The target is the molybdopterin synthase sulfur carrier subunit from Pseudomonadota: MIKVKVEYFAVFREQSGCDNEEILTELESVKQIFEFLADKYNFLDSIKNCKVAINGNLVDWDSSIKENDTIFFFPPVAGG

The starting design is a 66-residue helical minibinder: GNEEEEEENKRKLKKIIRNFVENYKKSGMSKEEFEENYEFFKKTFEEEGLAEEFEKEMKEFLEEAQ

Computed backbone of the complex, before any changes:
């Protein structure tokens, strides 16, 4: 298991009710983390419309996570 | 937004922008990748009412990171 920190931003902060969360997990990719949290908090957006960053670097959704990574999820920006 | 939410968003903006610029400088991120990510971040922070702050921090970090 590894520990990662998720920083919630914009709508994800509202939907989760948290500013950030530390997660102990056996999941391996940022996609799996998003899907787990989307199920937990009922996020409305799919990864298709969103972006993700690890330690400030936008990455592909199949990117691997490591111990102590900080993950940011960004919602779709073509909202209105 | 309230004052606490706005301050948290500014803090997260600064962290994101610093790391984004450093990654561009160090990782060899292509100019096209940089421009796409720049536009994405710009729009993201515009929706949070932080468009001016975004441009200010980007300019400062790009100048310092060079």
């Amino acid at each position: 298991m590894i520990k990662v920190k998720v920083e919630y931003f914009a709508v994800f902060r509202e939907q989760s009710g948290c500013d950030n969360e530390e997660i102990l997990t056996e999941l391996e990719s940022v996609k799996q983390i998003f899907e787990f949290l989307a199920d937990k908090y009922n996020f409305l957006d799919s990864i298709k419309n969103c972006k993700v960053a690890i330690n400030g670097n936008l990455v592909d959704w199949d990117s691997s996570i490591k111990e102590n990574d900080t993950i940011f999820f960004f919602p779709p920006v073509a909202g209105g | 937004g309230n004052e606490e939410e706005e301050e948290e968003n500014k803090r997260k903006l600064k962290k994101i922008i610093r790391n984004f610029v450093e990654n561009y400088k160090k990782s060899g991120m292509s100019k096209e990748e940089f421009e796409e990510n720049y536009e994405f971040f710009k729009k993201t922070f515009e929706e949070e009412g932080l468009a001016e702050e975004f441009e200010k921090e980007m300019k400062e970090f790009l100048e310092e990171a060079q």

The site centres on target Phe9, in a loop, and target Phe72 and Phe74, in a strand. Around this aromatic patch lie the target's hydrophobic Leu58 and Val77 and its charged Glu7, Arg13, Asp19 and Lys51. Binder helices 1 and 2 cover this surface. All structures and binding outcomes here are computed, not measured. Residues belong to the binder unless assigned to the target.

## Trial 1: Positions 8, 16, 20 and 48

Glu8→Asp, Ile16→Gln, Phe20→Tyr and Glu48→Asp make for a worse predicted binder than the starting design, which remains the current lead. The variant cannot be placed reliably, so its contacts are unknown. Ile16 originally rests against target Phe72 and Phe74, and a polar amide plausibly suits those rings poorly, although no mutation is tested alone.

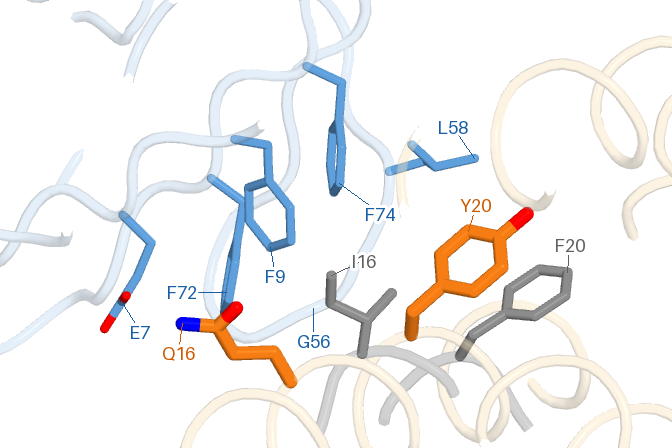
Ile16→Gln and Phe20→Tyr near target Gly56, Phe72 and Phe74, with old side chains gray, new ones orange and target residues blue. Throughout, dashed lines are the polar contacts of just the one model drawn; the description keeps to bonds found in a majority of the models.

## Trial 2: Positions 9, 15, 16 and 40

Scoring of Asn9→Val, Lys15→Trp, Ile16→Trp and Phe40→Trp places the variant below the current lead in predicted binding. No dependable pose emerges. The mutations remove the groups that hydrogen-bond to target Arg13 (Asn9) and pair with target Glu7 (Lys15), and three tryptophans may overcrowd the interface.

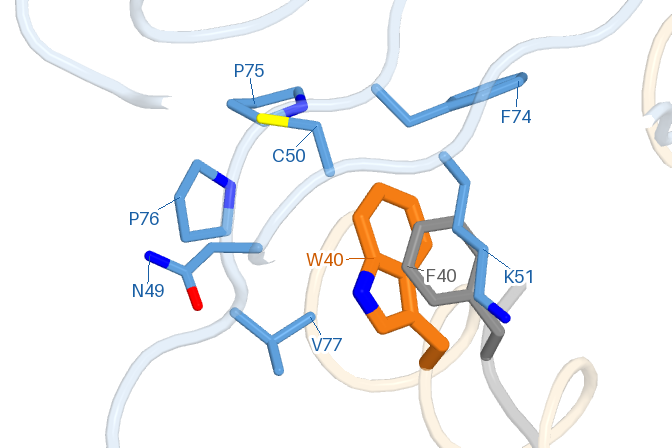
Phe40→Trp near target Lys51, Phe74 and Val77.

## Trial 3: Position 8

Judged against the current lead, Glu8→Lys confers essentially no change in predicted binding and is not kept. This helix 1 position sheds a like charge near target Asp19 but loses its packing against target Arg13, and the lysine only grazes the aspartate. Glu5 gains a salt bridge to target Arg13, so gains and losses may cancel.

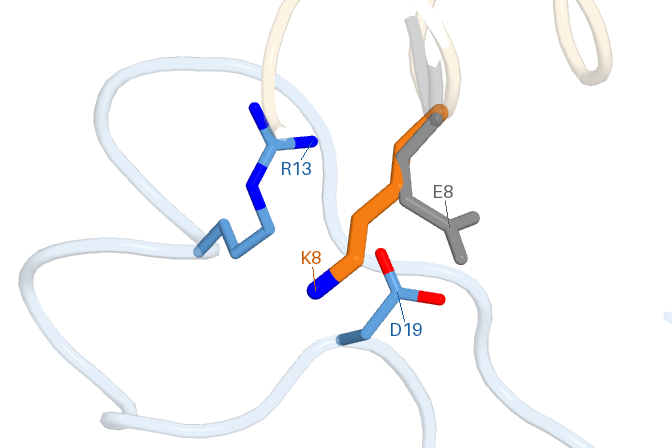
Glu8→Lys near target Arg13 and Asp19.

## Trial 4: Position 48

Once Glu48→Lys is made, the binder is expected to grip more tightly, and it becomes the current lead. Both side chains lie against target Phe9 from helix 2, while Asn37 gains a hydrogen bond to the backbone of target Leu58. The local contacts do not explain the improvement.

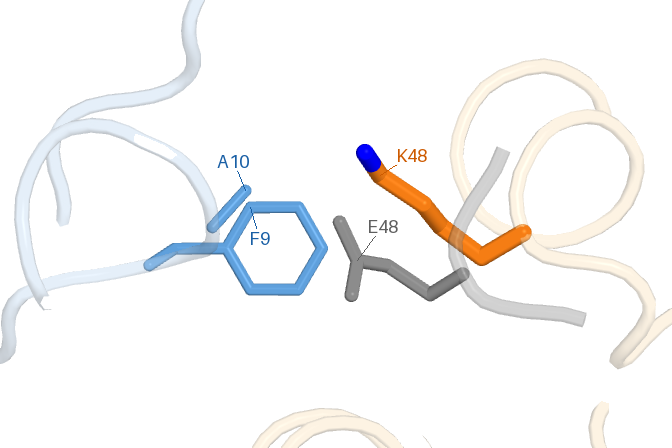
Glu48→Lys near target Phe9 and Ala10.

## Trial 5: Positions 5, 9, 12 and 23

Glu5→Ile, Asn9→Asp, Lys12→Arg and Asn23→Asp leave the design a stronger predicted binder, and all four helix 1 mutations are carried forward. Ile5 removes a negative charge near target Glu14, and Asp9 forms a salt bridge with target Arg13. Arg12 keeps the bridge to target Glu7 but not to target Asp19, while Asp23 makes no lasting contact.

The pose also shifts, bringing Leu13 onto target Phe9 and Phe74 and letting Asn19 hydrogen-bond to the backbone of target Gly56. Charge matching and added packing may both contribute.

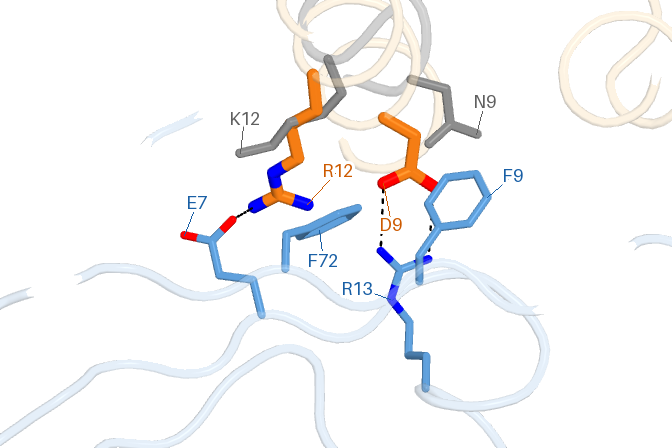
Lys12→Arg and Asn9→Asp near target Glu7, Phe9, Arg13 and Phe72, with the old binder laid onto the new pose.

## Trial 6: Position 8

Glu8→Lys now makes for a better predicted binder and is retained. In the shifted pose Glu8 has no stable partner, whereas Lys8 forms a salt bridge with target Asp19, as does Arg12. These pairings apparently outweigh Asp9's new proximity to the same acid. The contrast with trial 3 shows that a mutation's value depends on its surroundings.

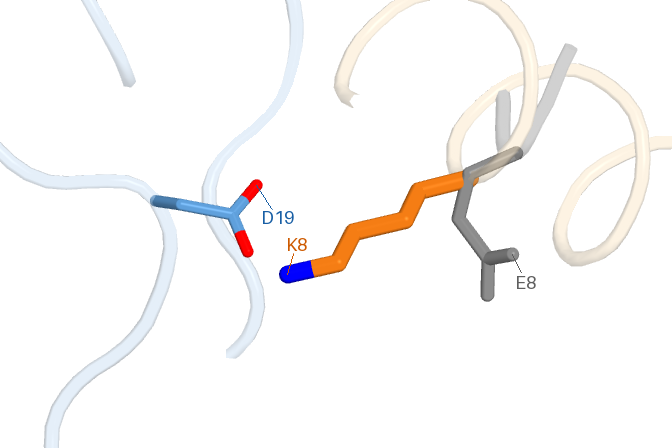
Glu8→Lys near target Asp19.

## Trial 7: Positions 1 and 48

Scoring of Gly1→Ser and Lys48→Gln places the pair above the current lead in predicted binding, and both are adopted. Position 1 has no persistent target contact either way. Gln48 still meets target Phe9 but removes a positive charge that by now sits near target Arg13, the likelier source of the gain.

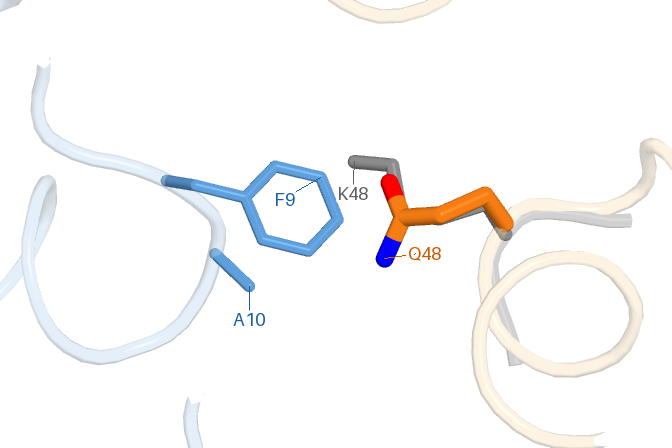
Lys48→Gln near target Phe9 and Ala10.

## Trial 8: Position 13

Judged against the current lead, Leu13→Phe confers greatly diminished predicted binding. Both side chains touch target Phe9, Phe72 and Phe74, but Thr44 loses its contact with the last, while Glu36 gains a bridge to target Lys51. These changes hardly explain so large a fall; the larger, rigid ring may fit the aromatic patch poorly.

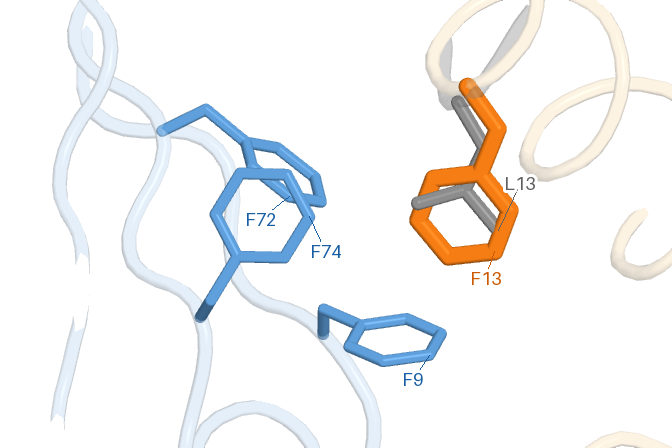
Leu13→Phe near target Phe9, Phe72 and Phe74.

## Trial 9: Positions 20 and 44

Once Phe20→Leu and Thr44→Val are made, the binder is expected to grip more loosely than the current lead. Position 20 only brushes target Leu58 in either form. Val44 keeps target Phe9 but trades target Phe74 for Val77, and both Leu13 and Ile16 lose target Phe72, suggesting poorer central packing.

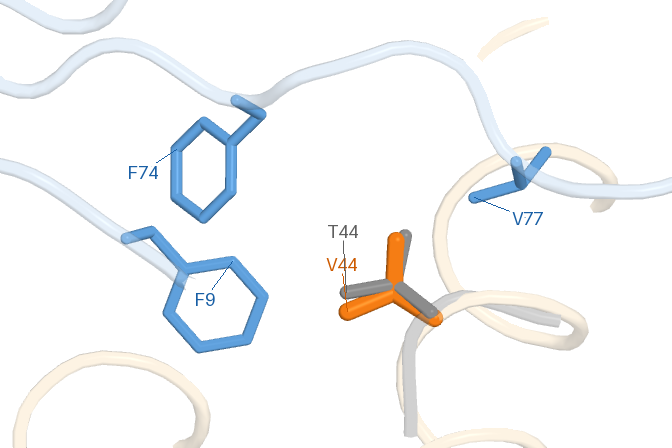
Thr44→Val near target Phe9, Phe74 and Val77.

## Trial 10: Positions 9, 40 and 47

Asp9→Glu, Phe40→Lys and Glu47→Met leave the design a far weaker predicted binder, without a trustworthy pose. In the current lead, Phe40 lies against target Lys51, Phe74 and Val77, so lysine would put charge on a hydrophobic surface beside another lysine. The Asp9 bridge to target Arg13 and the Glu47 hydrogen bond to the target Ala78 backbone are also at stake.

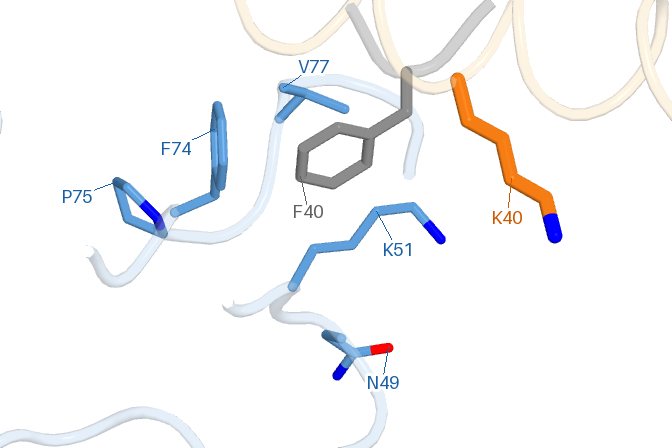
Phe40→Lys near target Lys51, Phe74 and Val77, with the variant laid onto the earlier pose.

## Trial 11: Position 43

Lys43→Gln makes for an essentially unchanged binder in the prediction and is not adopted. Either side chain leans on target Val77, suggesting that this contact relies on the aliphatic stem rather than the charge.

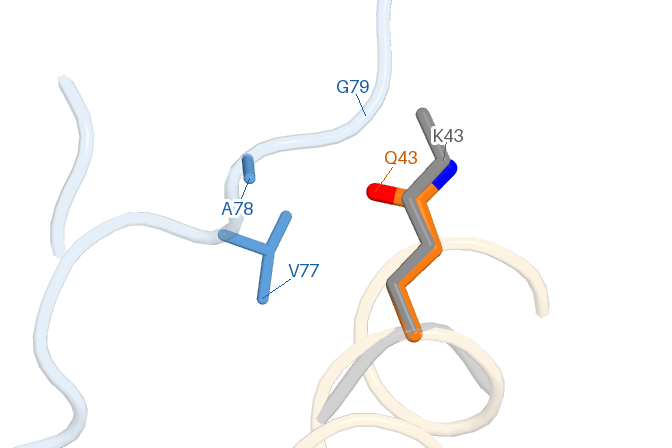
Lys43→Gln near target Val77, Ala78 and Gly79.

## Trial 12: Positions 12, 36 and 48

Scoring of Arg12→Tyr, Glu36→Phe and Gln48→Glu places the variant far below the current lead in predicted binding. Tyr12 still touches target Phe72 but replaces salt bridges to target Glu7 and Asp19 with a hydrogen bond to the former. Phe36 only skims target Lys51, and Glu48 stays on target Phe9. Lost charge pairing is a plausible cause, alongside reduced packing by Leu13 and Ile16.

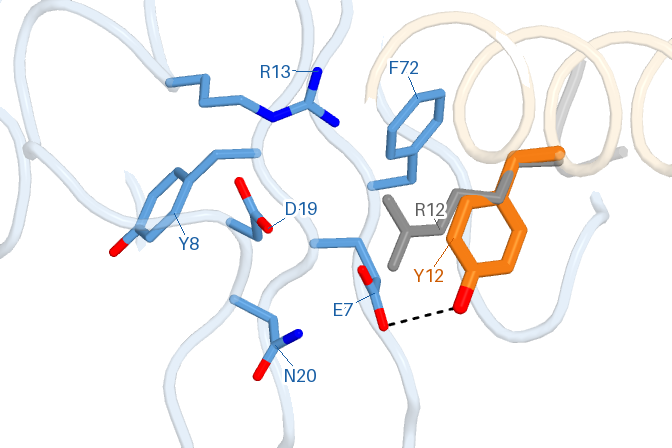
Arg12→Tyr near target Glu7, Asp19 and Phe72.

## Trial 13: Positions 6, 41 and 57

Judged against the current lead, Glu6→Tyr, Phe41→Leu and Glu57→Asp confer improved predicted binding, and all are kept. Only position 41 steadily contacts the target. The smaller leucine retains target Phe74 and releases target Leu58, which Ile16 takes up, while Glu36 pairs with target Lys51. This repacking may explain the gain, though the other mutations could contribute.

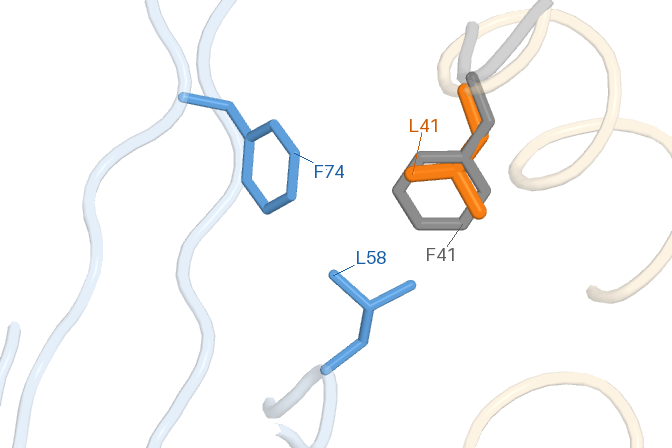
Phe41→Leu near target Leu58 and Phe74.

## Trial 14: Positions 12, 19, 36 and 43

Once Arg12→Tyr, Asn19→His, Glu36→Leu and Lys43→Ser are made, the binder is expected to grip far more loosely. His19 and Ser43 preserve their predecessors' contacts. However, position 12 again forfeits its bridges to target Glu7 and Asp19, and Leu36 cannot pair with target Lys51. Lys8 switches from target Asp19 to Glu7, apparently too little to compensate.

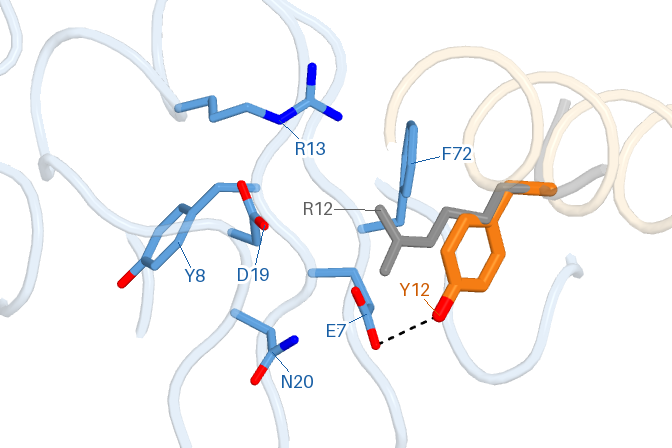
Arg12→Tyr near target Glu7, Arg13, Asp19 and Phe72.

## Trial 15: Positions 12, 13, 37 and 44

Arg12→Gly, Leu13→Met, Asn37→Thr and Thr44→Asp leave the design a much weaker predicted binder. Positions 12 and 13 disengage, and Thr37 loses the hydrogen bond to target Lys51. Asp44 leaves the target's Phe9 and Phe74 for its Pro75 and Val77, perhaps because a carboxylate is costly to bury. Glycine may also destabilize helix 1.

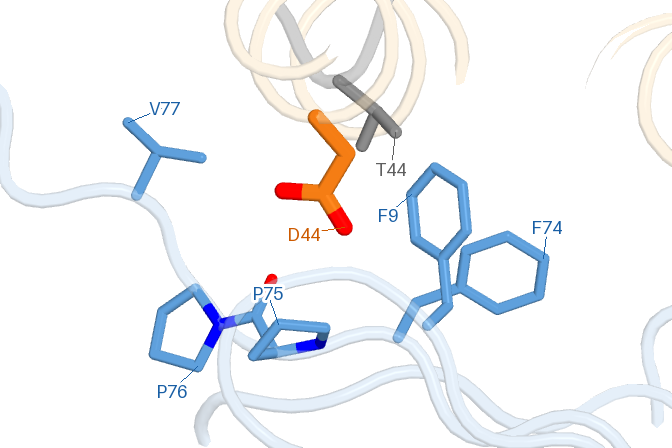
Thr44→Asp near target Phe9, Phe74, Pro75 and Val77.

## Trial 16: Positions 8, 36, 40 and 41

Lys8→Arg, Glu36→Lys, Phe40→Met and Leu41→Phe make for a far worse predicted binder. Met40 keeps the same partners and Phe41 regains target Leu58, so the clearest losses are electrostatic. Positions 8 and 12 both lose target Asp19, Arg8 sits near the like-charged target Arg13, and charge reversal at position 36 breaks the bridge to target Lys51.

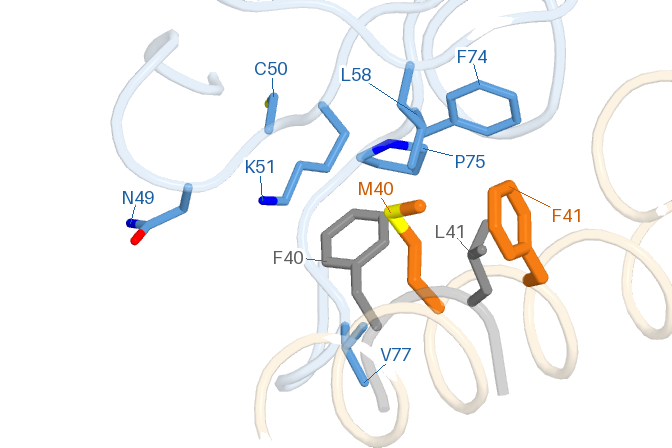
Phe40→Met and Leu41→Phe near target Lys51, Leu58, Phe74 and Val77.

## Trial 17: Positions 5, 40, 44 and 48

Scoring of Ile5→Gln, Phe40→Asp, Thr44→Val and Gln48→Leu places the variant far below the current lead in predicted binding. Gln5 and Leu48 retain the earlier partners. Asp40 bridges to target Lys51 but abandons target Phe74 and Val77, while Val44 leaves target Phe9 and Phe74. The new ion pair seemingly cannot repay this lost packing and the broken bridges to target Asp19.

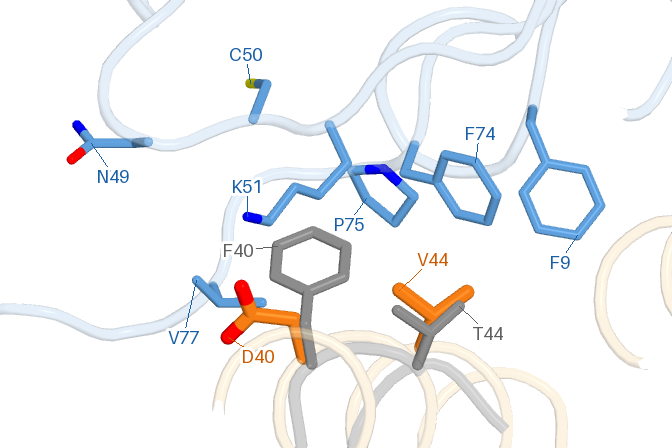
Phe40→Asp and Thr44→Val near target Phe9, Lys51, Phe74 and Pro75.

## Trial 18: Positions 13, 36, 37 and 48

Judged against the current lead, Leu13→Arg, Glu36→Phe, Asn37→Ser and Gln48→Val confer sharply diminished predicted binding. The pose is too uncertain to assign contacts. Arginine would bring charge into the target's aromatic patch, and replacing Glu36 and Asn37 probably sacrifices their polar bonds to target Lys51.

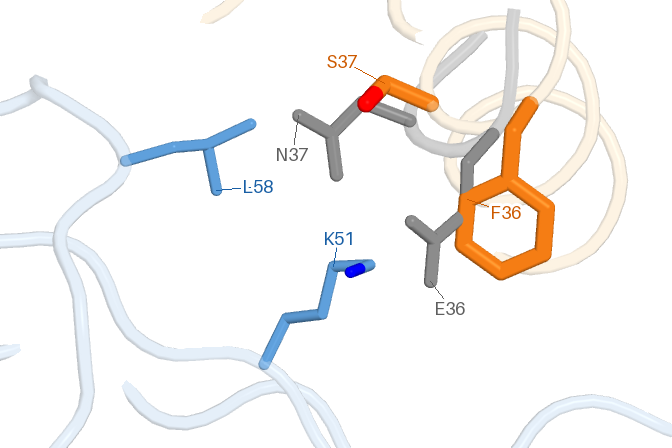
Asn37→Ser and Glu36→Phe near target Lys51 and Leu58, with the variant laid onto the earlier pose.

## The design and its interface

The best design overall comes from trial 13 and has a confidently modelled interface, with far better predicted binding than the start. It carries Gly1→Ser, Glu5→Ile, Glu6→Tyr, Glu8→Lys, Asn9→Asp, Lys12→Arg, Asn23→Asp, Phe41→Leu, Glu48→Gln and Glu57→Asp.

Its sequence is: SNEEIYEKDKRRLKKIIRNFVEDYKKSGMSKEEFEENYEFLKKTFEEQGLAEEFEKDMKEFLEEAQ

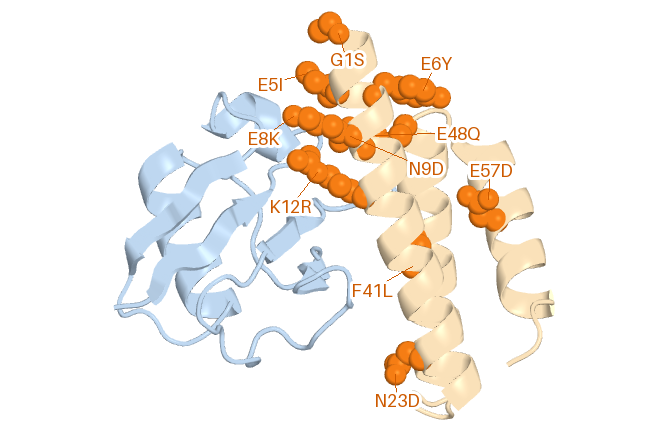
The whole final complex, with the target pale blue, the binder pale orange and side chains that differ from the start as orange spheres.

The predictions favor a closely fitted, largely hydrophobic centre, with Leu13, Ile16, Phe40, Leu41 and the small, neutral Thr44 covering target Phe9, Phe72 and Phe74. Around it they favor complementary charges: Lys8 and Arg12 toward target Asp19, Arg12 also toward target Glu7, Asp9 toward target Arg13, and Glu36 toward target Lys51. Asn19 and Asn37 add hydrogen bonds, neutral glutamine appears to suit position 48, and position 43 accepts lysine or glutamine.

They disfavor phenylalanine at position 13, and also variants that put charge at 13, 40 or 44, crowd the interface with tryptophans, or give up the surrounding salt bridges. Only the first of these cautions rests on an isolated mutation; the others are inferred from combinations.